# Shaping a nanobody against a DUF1232 protein

The target is a DUF1232 domain-containing protein from Flexivirga, possibly just one domain of it.

Target sequence: MGDAIEGIGLARLLASASFRRSREVAAQLAGDAAGLRQLLADVERKVFAVGSLTSSPRGVHVDIAGAMVEAHLEELTEPGLTAERRAVLTSDPRPRVVIAALHYLVTERDVVPDWLPTGHLDDLLVLQWASDVARGDLPLV

Starting nanobody: QVQLQESGGGLVQPGGSLRLSCAASGSIASFLFVGWYRQPPGKQREWVATIFKNGRIHYADSVKGRFAISRDNAKNTVYLQMNDLKPEDTAVYYCNANERYRESWGQGTQVTVSS

Predicted structure:
Amino acid sequence: MGDAIEGIGLARLLASASFRRSREVAAQLAGDAAGLRQLLADVERKVFAVGSLTSSPRGVHVDIAGAMVEAHLEELTEPGLTAERRAVLTSDPRPRVVIAALHYLVTERDVVPDWLPTGHLDDLLVLQWASDVARGDLPLV
Amino acid sequence: QVQLQESGGGLVQPGGSLRLSCAASGSIASFLFVGWYRQPPGKQREWVATIFKNGRIHYADSVKGRFAISRDNAKNTVYLQMNDLKPEDTAVYYCNANERYRESWGQGTQVTVSS
């Protein structure tokens, strides 16, 4: 029951206008160190405001995605970064999908209230999918 | 690619304790996170715990308060201290480490909790 419903729901989420906008924003953020710092701060603020977000079984995916973006930010701000290396980092689709998932998490879309047990399930499913895509060979859908 | 080797598994009675180790061929300080997973007999692999480079830790609900993940960067090793073990903790335990977008898995170590 849960897996079948999650599969149908995830495909709909990934095709949604909300997630498309998050992918567009991620393309802009991929080379924007200040914007990425702000995104990570917004994620921390969301985690603090929604205490159940990281206590759920899928809550670890918030920190997985955060760690991946922090590593991307560290490379982007490395002293001596060449223009060629910066272009490679900025165009890499793997950090972009993770950035999109984090942006989706912090963007207000409350169809289901945050205080319900399932209020952030879609956010956590998108985060789990994004980390799997970035690490594996799953295509961006 | 980093190689991972688990050790410390074995047979233990209910209520007992074991400490699993995950030794890495390279520096664990470079890992973004290291996790423990387990595969009970006849079941799918399930997540147990994760420790992040920044020190954040997450546990599955079934092990909270009984298991403790830690790391020792000097020994290139991540540990899983398992206390108050129960028969449902019987599984092959796997270590998983992530260097950004590449994950590595250990071979697994058997933990059996039986009277």
């Amino acid at each position: 029951m849960g897996d079948a419903i999650e599969g149908i729901g995830l495909a709909r989420l990934l095709a949604s206008a909300s997630f498309r906008r998050s992918r567009e924003v991620a393309a802009q953020l991929a080379g924007d160190a200040a914007g990425l710092r702000q995104l990570l701060a917004d994620v921390e603020r969301k985690v603090f405001a929604v205490g159940s977000l990281t206590s759920s079984p899928r809550g670890v995916h918030v920190d997985i995605a955060g760690a991946m973006v922090e590593a991307h930010l560290e490379e982007l701000t490395e002293p001596g970064l060449t223009a060629e290396r910066r272009a490679v980092l900025t165009s890499d689709p793997r950090p972009r999908v993770v950035i999109a998932a984090l942006h989706y998490l912090v963007t207000e879309r409350d169809v289901v209230p945050d205080w319900l047990p399932t209020g952030h399930l879609d956010d956590l499913l998108v985060l789990q999918w994004a980390s799997d895509v970035a690490r594996g060979d799953l295509p961006l859908v | 690619q980093v190689q991972l080797q688990e050790s410390g598994g074995g047979l233990v009675q209910p209520g007992g304790s074991l400490r699993l180790s995950c030794a890495a061929s390279g520096s664990i300080a470079s890992f973004l996170f290291v996790g423990w997973y387990r595969q009970p007999p006849g079941k799918q692999r399930e997540w147990v715990a994760t420790i992040f480079k920044n020190g954040r830790i997450h546990y599955a609900d079934s092990v909270k308060g009984r298991f403790a993940i830690s790391r020792d960067n000097a020994k290139n090793t991540v540990y899983l201290q398992m206390n108050d073990l129960k028969p449902e903790d019987t599984a092959v335990y796997y270590c998983n480490a992530n260097e950004r977008y590449r994950e590595s898995w250990g071979q697994g170590t058997q933990v059996t909790v039986s009277s």

The site is mostly helical. The target's Val60, Ile64, Ala67, Met68 and Ala71 form a nonpolar strip, with charged residues such as Asp63, Glu75 and Arg135 nearby.

All structures and binding effects here are inferred by computation, not measured. Each design mutates the incumbent, the best design so far. Residues are the nanobody's unless labelled as the target's, and numbering is sequential along each chain.

## 1. Positions 31, 34 and 100

Q: In CDR3, Arg100 forms a salt bridge with target Glu75 and a hydrogen bond to the backbone of target Ala71. Phe31 and Val34 in CDR1 make no lasting contact. What comes of Phe31 to Leu, Val34 to Met and Arg100 to Lys?

A: The design ranks better and becomes the incumbent. Lys100 keeps the salt bridge, loses the hydrogen bond and lies against target Ala71 and His72. Any of the three mutations could be responsible.

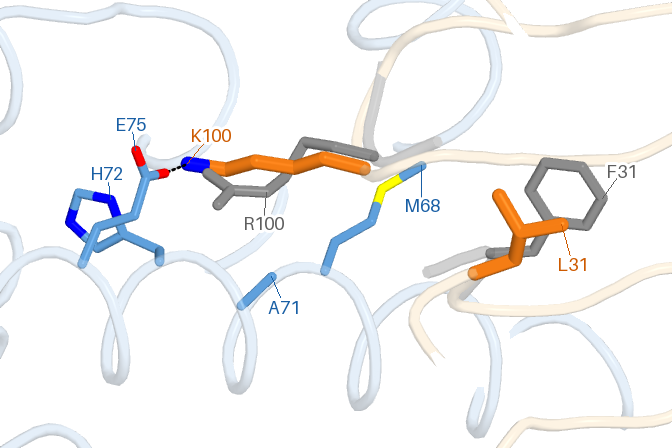
Arg100 to Lys and Phe31 to Leu (old side chains gray, new orange), with target Ala71, His72 and Glu75 in blue. Each close-up shows one of several predicted models, with close polar atoms joined by dashes; a bond that most other predictions lack is treated as absent in the text.

## 2. Positions 56 and 101

Q: Arg56 in CDR2 pairs with target Glu44 and Asp63, while Tyr101 in CDR3 nestles among target Met68, Arg94, Pro95 and Ala134. What about Arg56 to Asp with Tyr101 to Asn?

A: It ranks far worse, and the nanobody cannot be placed reliably. Putting an acid near acids and removing a broad ring are both plausible costs.

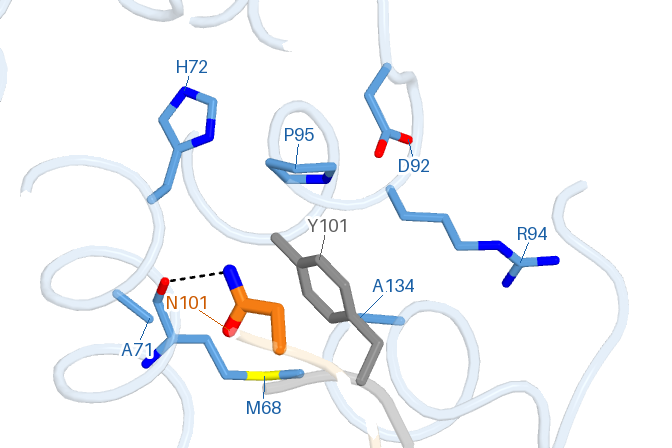
Tyr101 to Asn, with target Met68, Arg94, Pro95 and Ala134.

## 3. Positions 32 and 101

Q: Leu32 in CDR1 covers target Ala67, Met68 and Ala71, sharing that methionine with Tyr101. How do Leu32 to Tyr and Tyr101 to Gln fare?

A: Computed binding goes down. Tyr32 shifts to target Glu70 and Ala71 and hydrogen-bonds to target Glu74, Gln101 only grazes the surface, and Lys100 loses its salt bridge. New polar contacts seem a poor trade for nonpolar coverage.

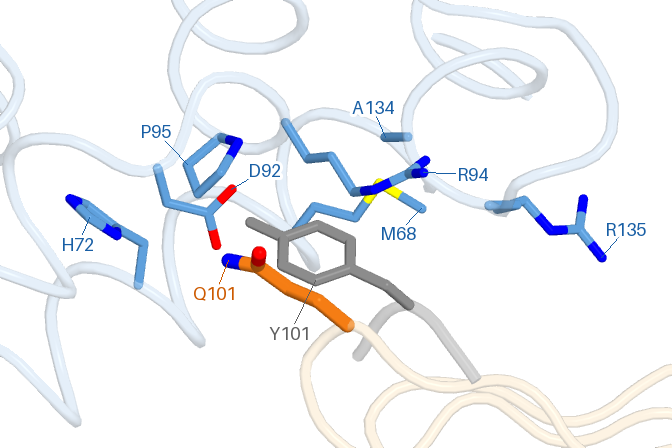
Tyr101 to Gln, with target Met68, His72 and Pro95.

## 4. Positions 52 and 103

Q: Phe52 in CDR2 spans target Val60, Asp63, Ile64 and Ala67, and Glu103 in CDR3 pairs with target Arg135. What follows Phe52 to Trp and Glu103 to Ile?

A: A much weaker binder is expected, with no dependable binding geometry. The larger ring may not fit, and isoleucine cannot form a salt bridge.

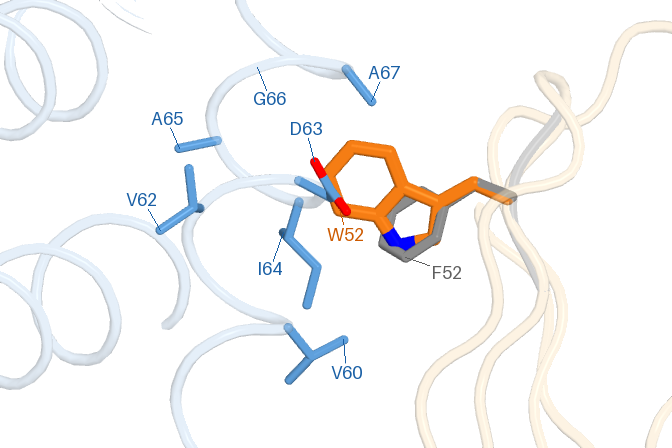
Phe52 to Trp, overlaid on the incumbent's pose, with target Val60, Asp63, Ile64 and Ala67.

## 5. Positions 50 and 52

Q: Thr50 and Phe52, both in CDR2, meet at target Val60. What do Thr50 to Ile and Phe52 to Tyr do?

A: The pair is computed to be unfavorable. Ile50 still reaches target Val60, but Tyr52 loses target Val60 and Ile64. Its hydroxyl may draw the ring off the nonpolar strip.

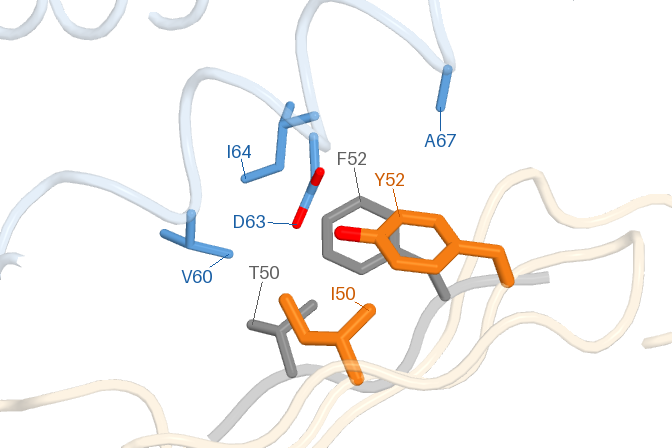
Phe52 to Tyr and Thr50 to Ile, with target Val60, Asp63, Ile64 and Ala67.

## 6. Positions 102 and 103

Q: Arg102 has no steady partner, while neighboring Glu103 pairs with target Arg135. What happens with Arg102 to Val and Glu103 to Asp?

A: Computed binding goes up, and both mutations carry forward. Asp103 keeps the salt bridge despite sitting near target Asp137. Phe33 now reaches target Arg135, and framework Lys64 hydrogen-bonds to the backbone of target Ser55. These additions may explain the gain, though neither mutation is tested alone.

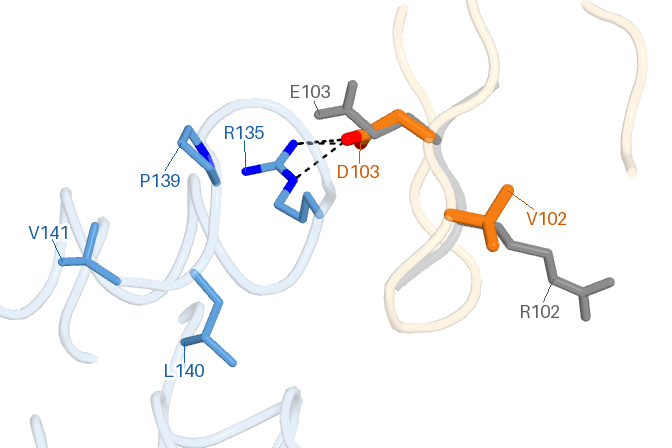
Glu103 to Asp and Arg102 to Val, with target Arg135, Pro139, Leu140 and Val141.

## 7. Positions 56, 101 and 103

Q: Arg56 pairs with target Glu44 and Asp63, Asp103 pairs with target Arg135, and Tyr101 covers the patch around target Pro95. What about Arg56 to Met, Tyr101 to Ile and Asp103 to Tyr?

A: The design ranks far worse, and its placement is uncertain. Giving up both charges along with the ring at 101 probably removes too much.

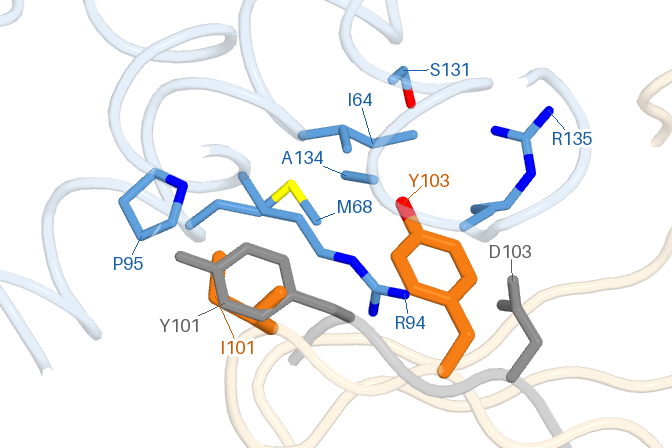
Tyr101 to Ile and Asp103 to Tyr, with target Met68, Pro95 and Arg135.

## 8. Positions 58 and 98

Q: His58 in CDR2 touches target Thr54 and Val60 and hydrogen-bonds to target Asp63. Asn98 in CDR3 brushes target Met68 and Arg135. How do His58 to Met and Asn98 to Tyr fare?

A: Computed binding falls sharply. Both new side chains make contact, but Met58 lacks the hydrogen bond, Leu32 leaves target Ala67 and Met68, and Thr50 leaves target Val60. The lost bond or crowding by Tyr98 could be responsible.

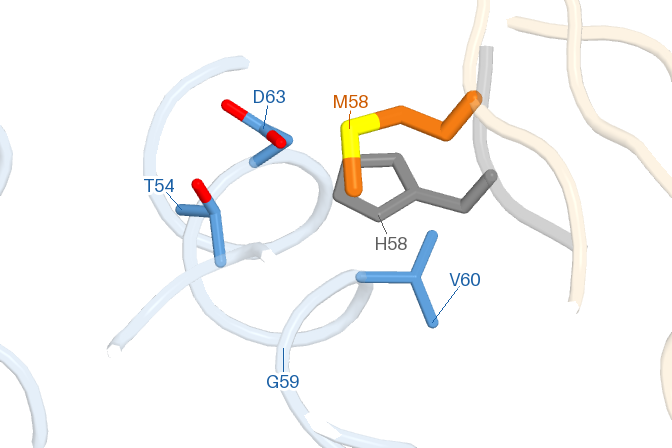
His58 to Met, with target Thr54, Val60 and Asp63.

## 9. Positions 50 and 99

Q: Thr50 rests on target Val60, and Glu99 in CDR3 has no regular contact. What comes of Thr50 to Tyr and Glu99 to Arg?

A: This is expected to be a stronger binder and becomes the incumbent. Tyr50 lies against target Ile64 and hydrogen-bonds to target Arg135, while Arg99 finds no lasting partner. Tyrosine plausibly suits this border between nonpolar and charged surface, although the charge reversal may also contribute.

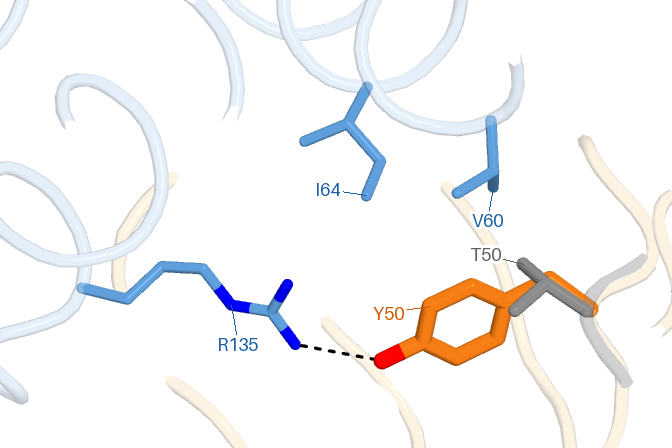
Thr50 to Tyr, with target Val60, Ile64 and Arg135.

## 10. Positions 32, 56 and 98

Q: Leu32 covers target Ala67, Met68 and Ala71, Arg56 pairs with target Asp63, and Asn98 skims target Met68 and Arg135. What follows Leu32 to Thr, Arg56 to Tyr and Asn98 to Tyr?

A: The combination ranks worse. Tyr98 makes fuller contact, but Thr32 reaches only target Ala67, and Tyr56 meets target Asp63 without a salt bridge. Thinner coverage of the strip is one likely cost.

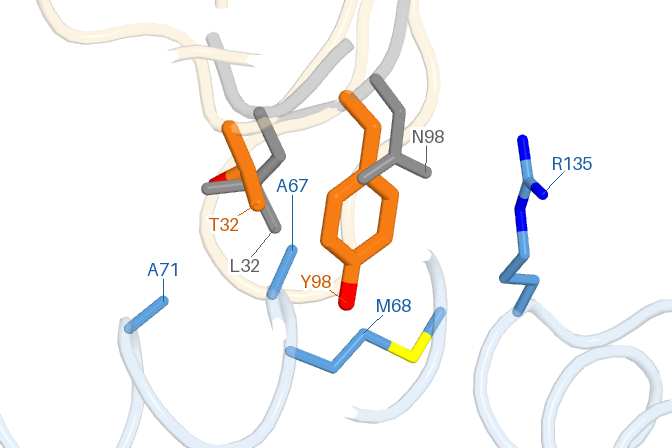
Leu32 to Thr and Asn98 to Tyr, with target Ala67, Met68, Ala71 and Arg135.

## 11. Positions 33 and 98

Q: Phe33 in CDR1 leans on target Ile64 and Arg135, and Asn98 lightly contacts target Met68 and Arg135. What do Phe33 to Leu and Asn98 to Ser do?

A: They are computed to be strongly unfavorable. Ser98 hydrogen-bonds to target Arg135, but Leu33 loses that residue and scarcely reaches target Ile64. Leucine may be too small to replace the ring.

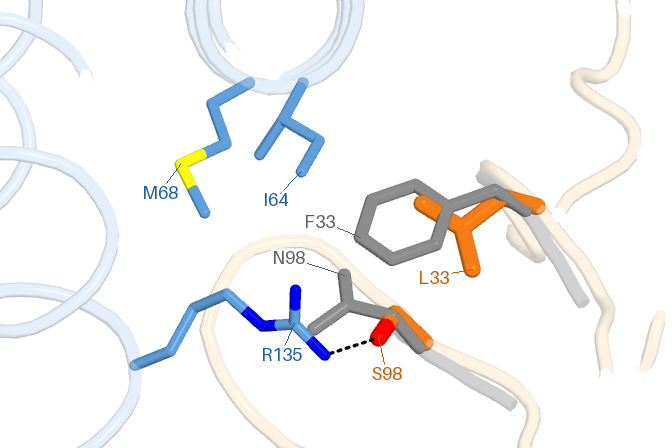
Phe33 to Leu and Asn98 to Ser, with target Ile64, Met68 and Arg135.

## 12. Positions 33, 50 and 52

Q: Phe33, Tyr50 and Phe52 converge on target Ile64. What about Phe33 to Trp, Tyr50 to Ile and Phe52 to Trp?

A: The result ranks far worse. Trp33 and Ile50 leave target Ile64, the hydrogen bond from position 50 disappears, and Trp52 loses target Val60 and Ala67. Shape appears to matter here beyond simple hydrophobicity.

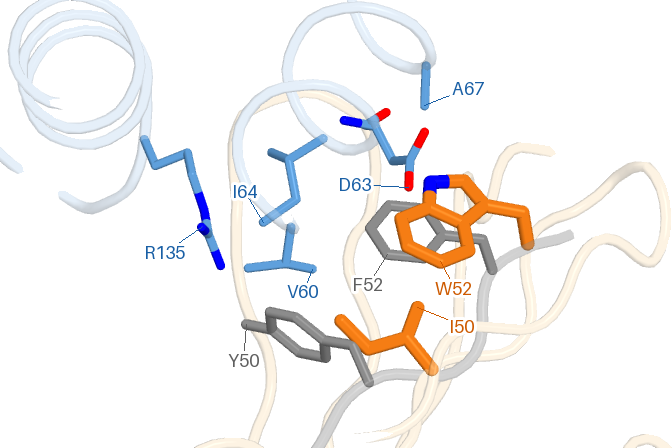
Phe52 to Trp and Tyr50 to Ile, with target Val60, Asp63 and Ile64.

## 13. Positions 33, 52 and 101

Q: Phe33 and Phe52 share target Ile64, while Tyr101 sits by target Met68 and Pro95. How do Phe33 to Arg, Phe52 to Tyr and Tyr101 to Leu fare?

A: Computed binding drops steeply, and no trustworthy arrangement emerges. Arg33 might repel target Arg135, compounding the changes to the other two rings.

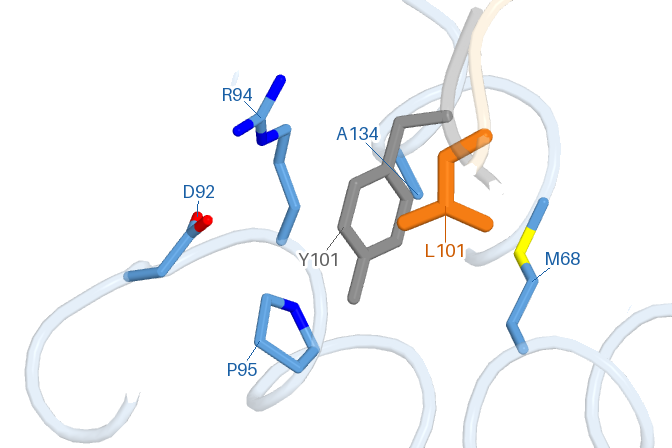
Tyr101 to Leu, overlaid on the incumbent's pose, with target Met68, Arg94 and Pro95.

## 14. Positions 56 and 96

Q: Arg56 pairs with target Asp63, and Asn96 in CDR3 just reaches target Arg135. What happens with Arg56 to Phe and Asn96 to Ile?

A: The ranking is essentially unchanged, so the incumbent stays. Phe56 rests against target Asp63, and Ile96 remains marginal. The salt bridge looks dispensable, hinting that the losses in designs 7 and 10 owe more to their other mutations.

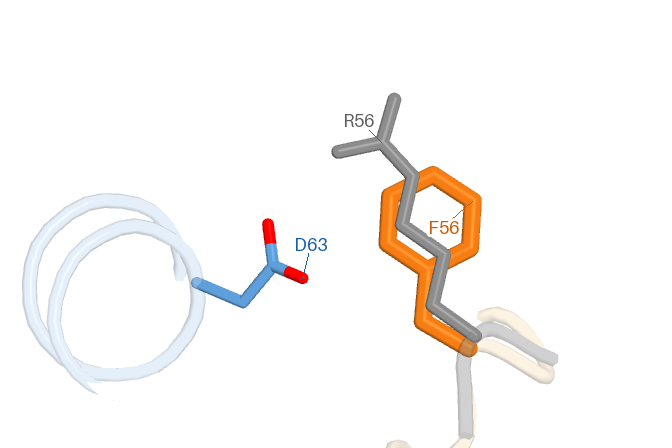
Arg56 to Phe, with target Asp63.

## 15. Positions 32, 52 and 101

Q: Leu32, Phe52 and Tyr101 together cover the strip from target Val60 to Ala71. What comes of Leu32 to Glu, Phe52 to Leu and Tyr101 to Pro?

A: This is expected to be a far weaker binder, with its position unresolved. A charge facing nonpolar surface, two missing rings and a constrained CDR3 backbone could all contribute.

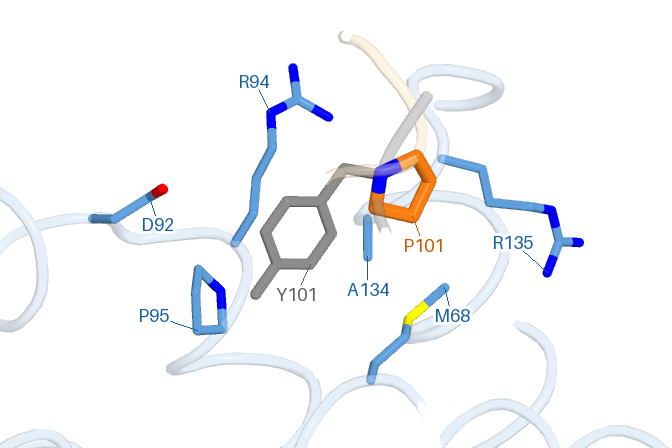
Tyr101 to Pro, with target Met68, Arg94, Pro95 and Ala134.

## 16. Positions 98, 101 and 103

Q: Asn98 brushes target Arg135, Asp103 pairs with it, and Tyr101 touches target Met68, Arg94, Pro95 and Ala134. What follows Asn98 to Asp, Tyr101 to Leu and Asp103 to Gly?

A: The set is computed to be highly unfavorable. Asp98 takes over the salt bridge as Gly103 disengages, but Leu101 misses target Pro95 and Ala134. The relocated charge apparently cannot offset the lost contacts.

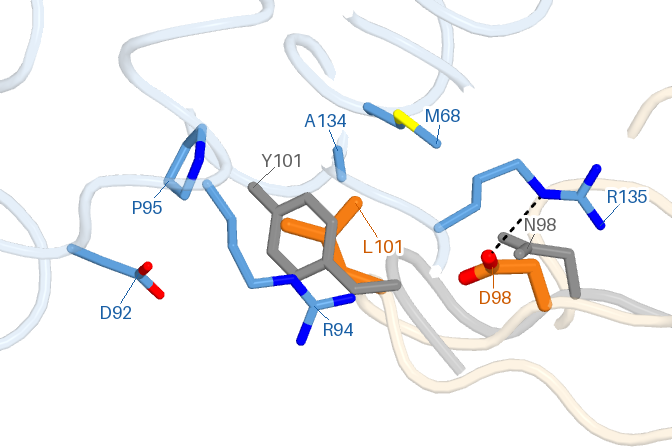
Tyr101 to Leu and Asn98 to Asp, with target Met68, Pro95, Ala134 and Arg135.

## 17. Positions 52 and 101

Q: Phe52 occupies the surface around target Ile64, and Tyr101 that around target Pro95. What do Phe52 to Ser and Tyr101 to Gly do?

A: The design ranks far worse and has no well-defined docking position. Such small residues presumably leave both patches uncovered.

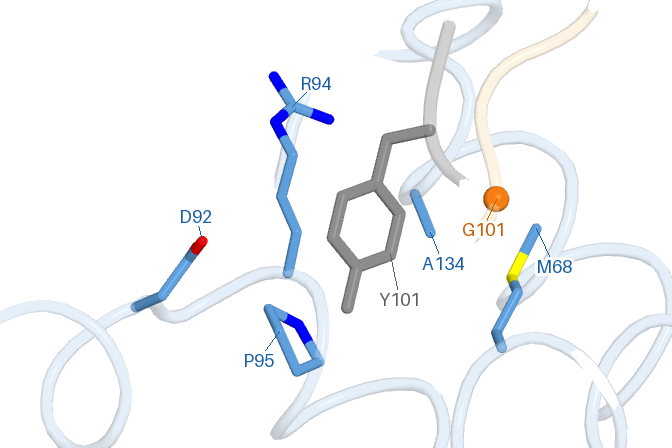
Tyr101 to Gly, with target Met68, Arg94, Pro95 and Ala134.

## 18. Positions 99 and 100

Q: Arg99 lacks a steady partner, while Lys100 touches target Ala71 and His72 and pairs with target Glu75. What about Arg99 to Glu and Lys100 to Gly?

A: Computed binding holds about level, and the incumbent remains. Gly100 only skims target Met68 and Arg135, the salt bridge is gone, and Tyr101 loses target Met68. The contacts do not explain this tolerance.

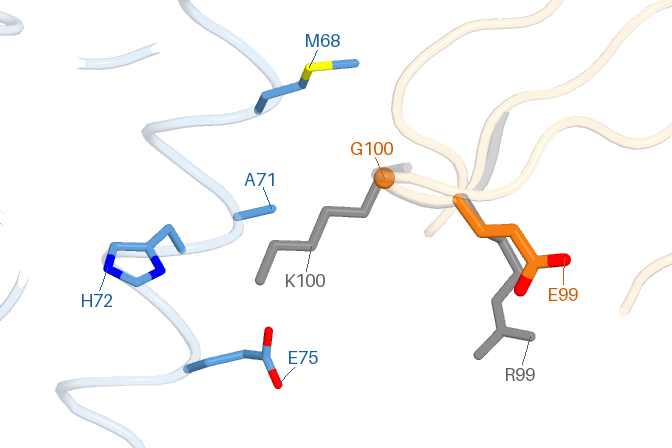
Lys100 to Gly and Arg99 to Glu, with target Met68, Ala71, His72 and Glu75.

## What this target wants

Design 9 is the overall best, ranking far better than the start, with a confidently predicted interface. It carries Phe31 to Leu, Val34 to Met, Thr50 to Tyr, Glu99 to Arg, Arg100 to Lys, Arg102 to Val and Glu103 to Asp.

Final nanobody: QVQLQESGGGLVQPGGSLRLSCAASGSIASLLFMGWYRQPPGKQREWVAYIFKNGRIHYADSVKGRFAISRDNAKNTVYLQMNDLKPEDTAVYYCNANRKYVDSWGQGTQVTVSS

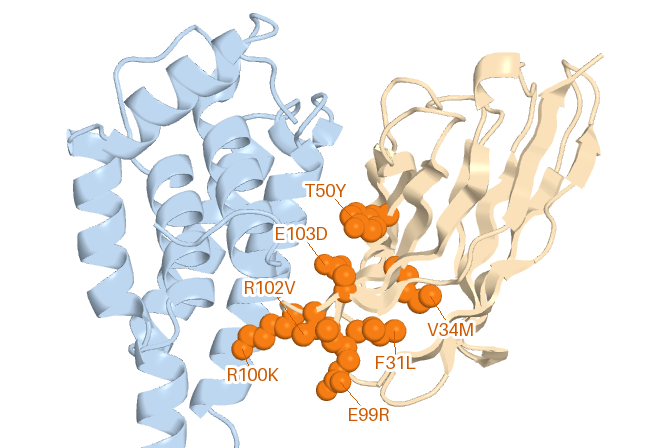
The final complex, with the target pale blue, the nanobody pale orange and the mutated side chains as orange spheres.

The predictions favor close-fitting nonpolar side chains along the target's strip: Leu32 over target Ala67, Met68 and Ala71, the rings of Phe33, Tyr50 and Phe52 around target Ile64, and Tyr101 by target Pro95 and Ala134. Framework Trp47 also covers target Val60 but is never varied.

At the edges, they favor hydrogen bonds from His58 to target Asp63 and from Tyr50 to target Arg135, plus an acid at 103 facing that arginine. The salt bridges from 56 and 100 appear more negotiable.

The predictions argue against shrinking or enlarging the rings at 33 and 52, swapping Tyr101 for a nonaromatic residue, or making position 32 more polar. Every design that does so ranks worse, although mutations always arrive in groups, so each position's share remains an inference.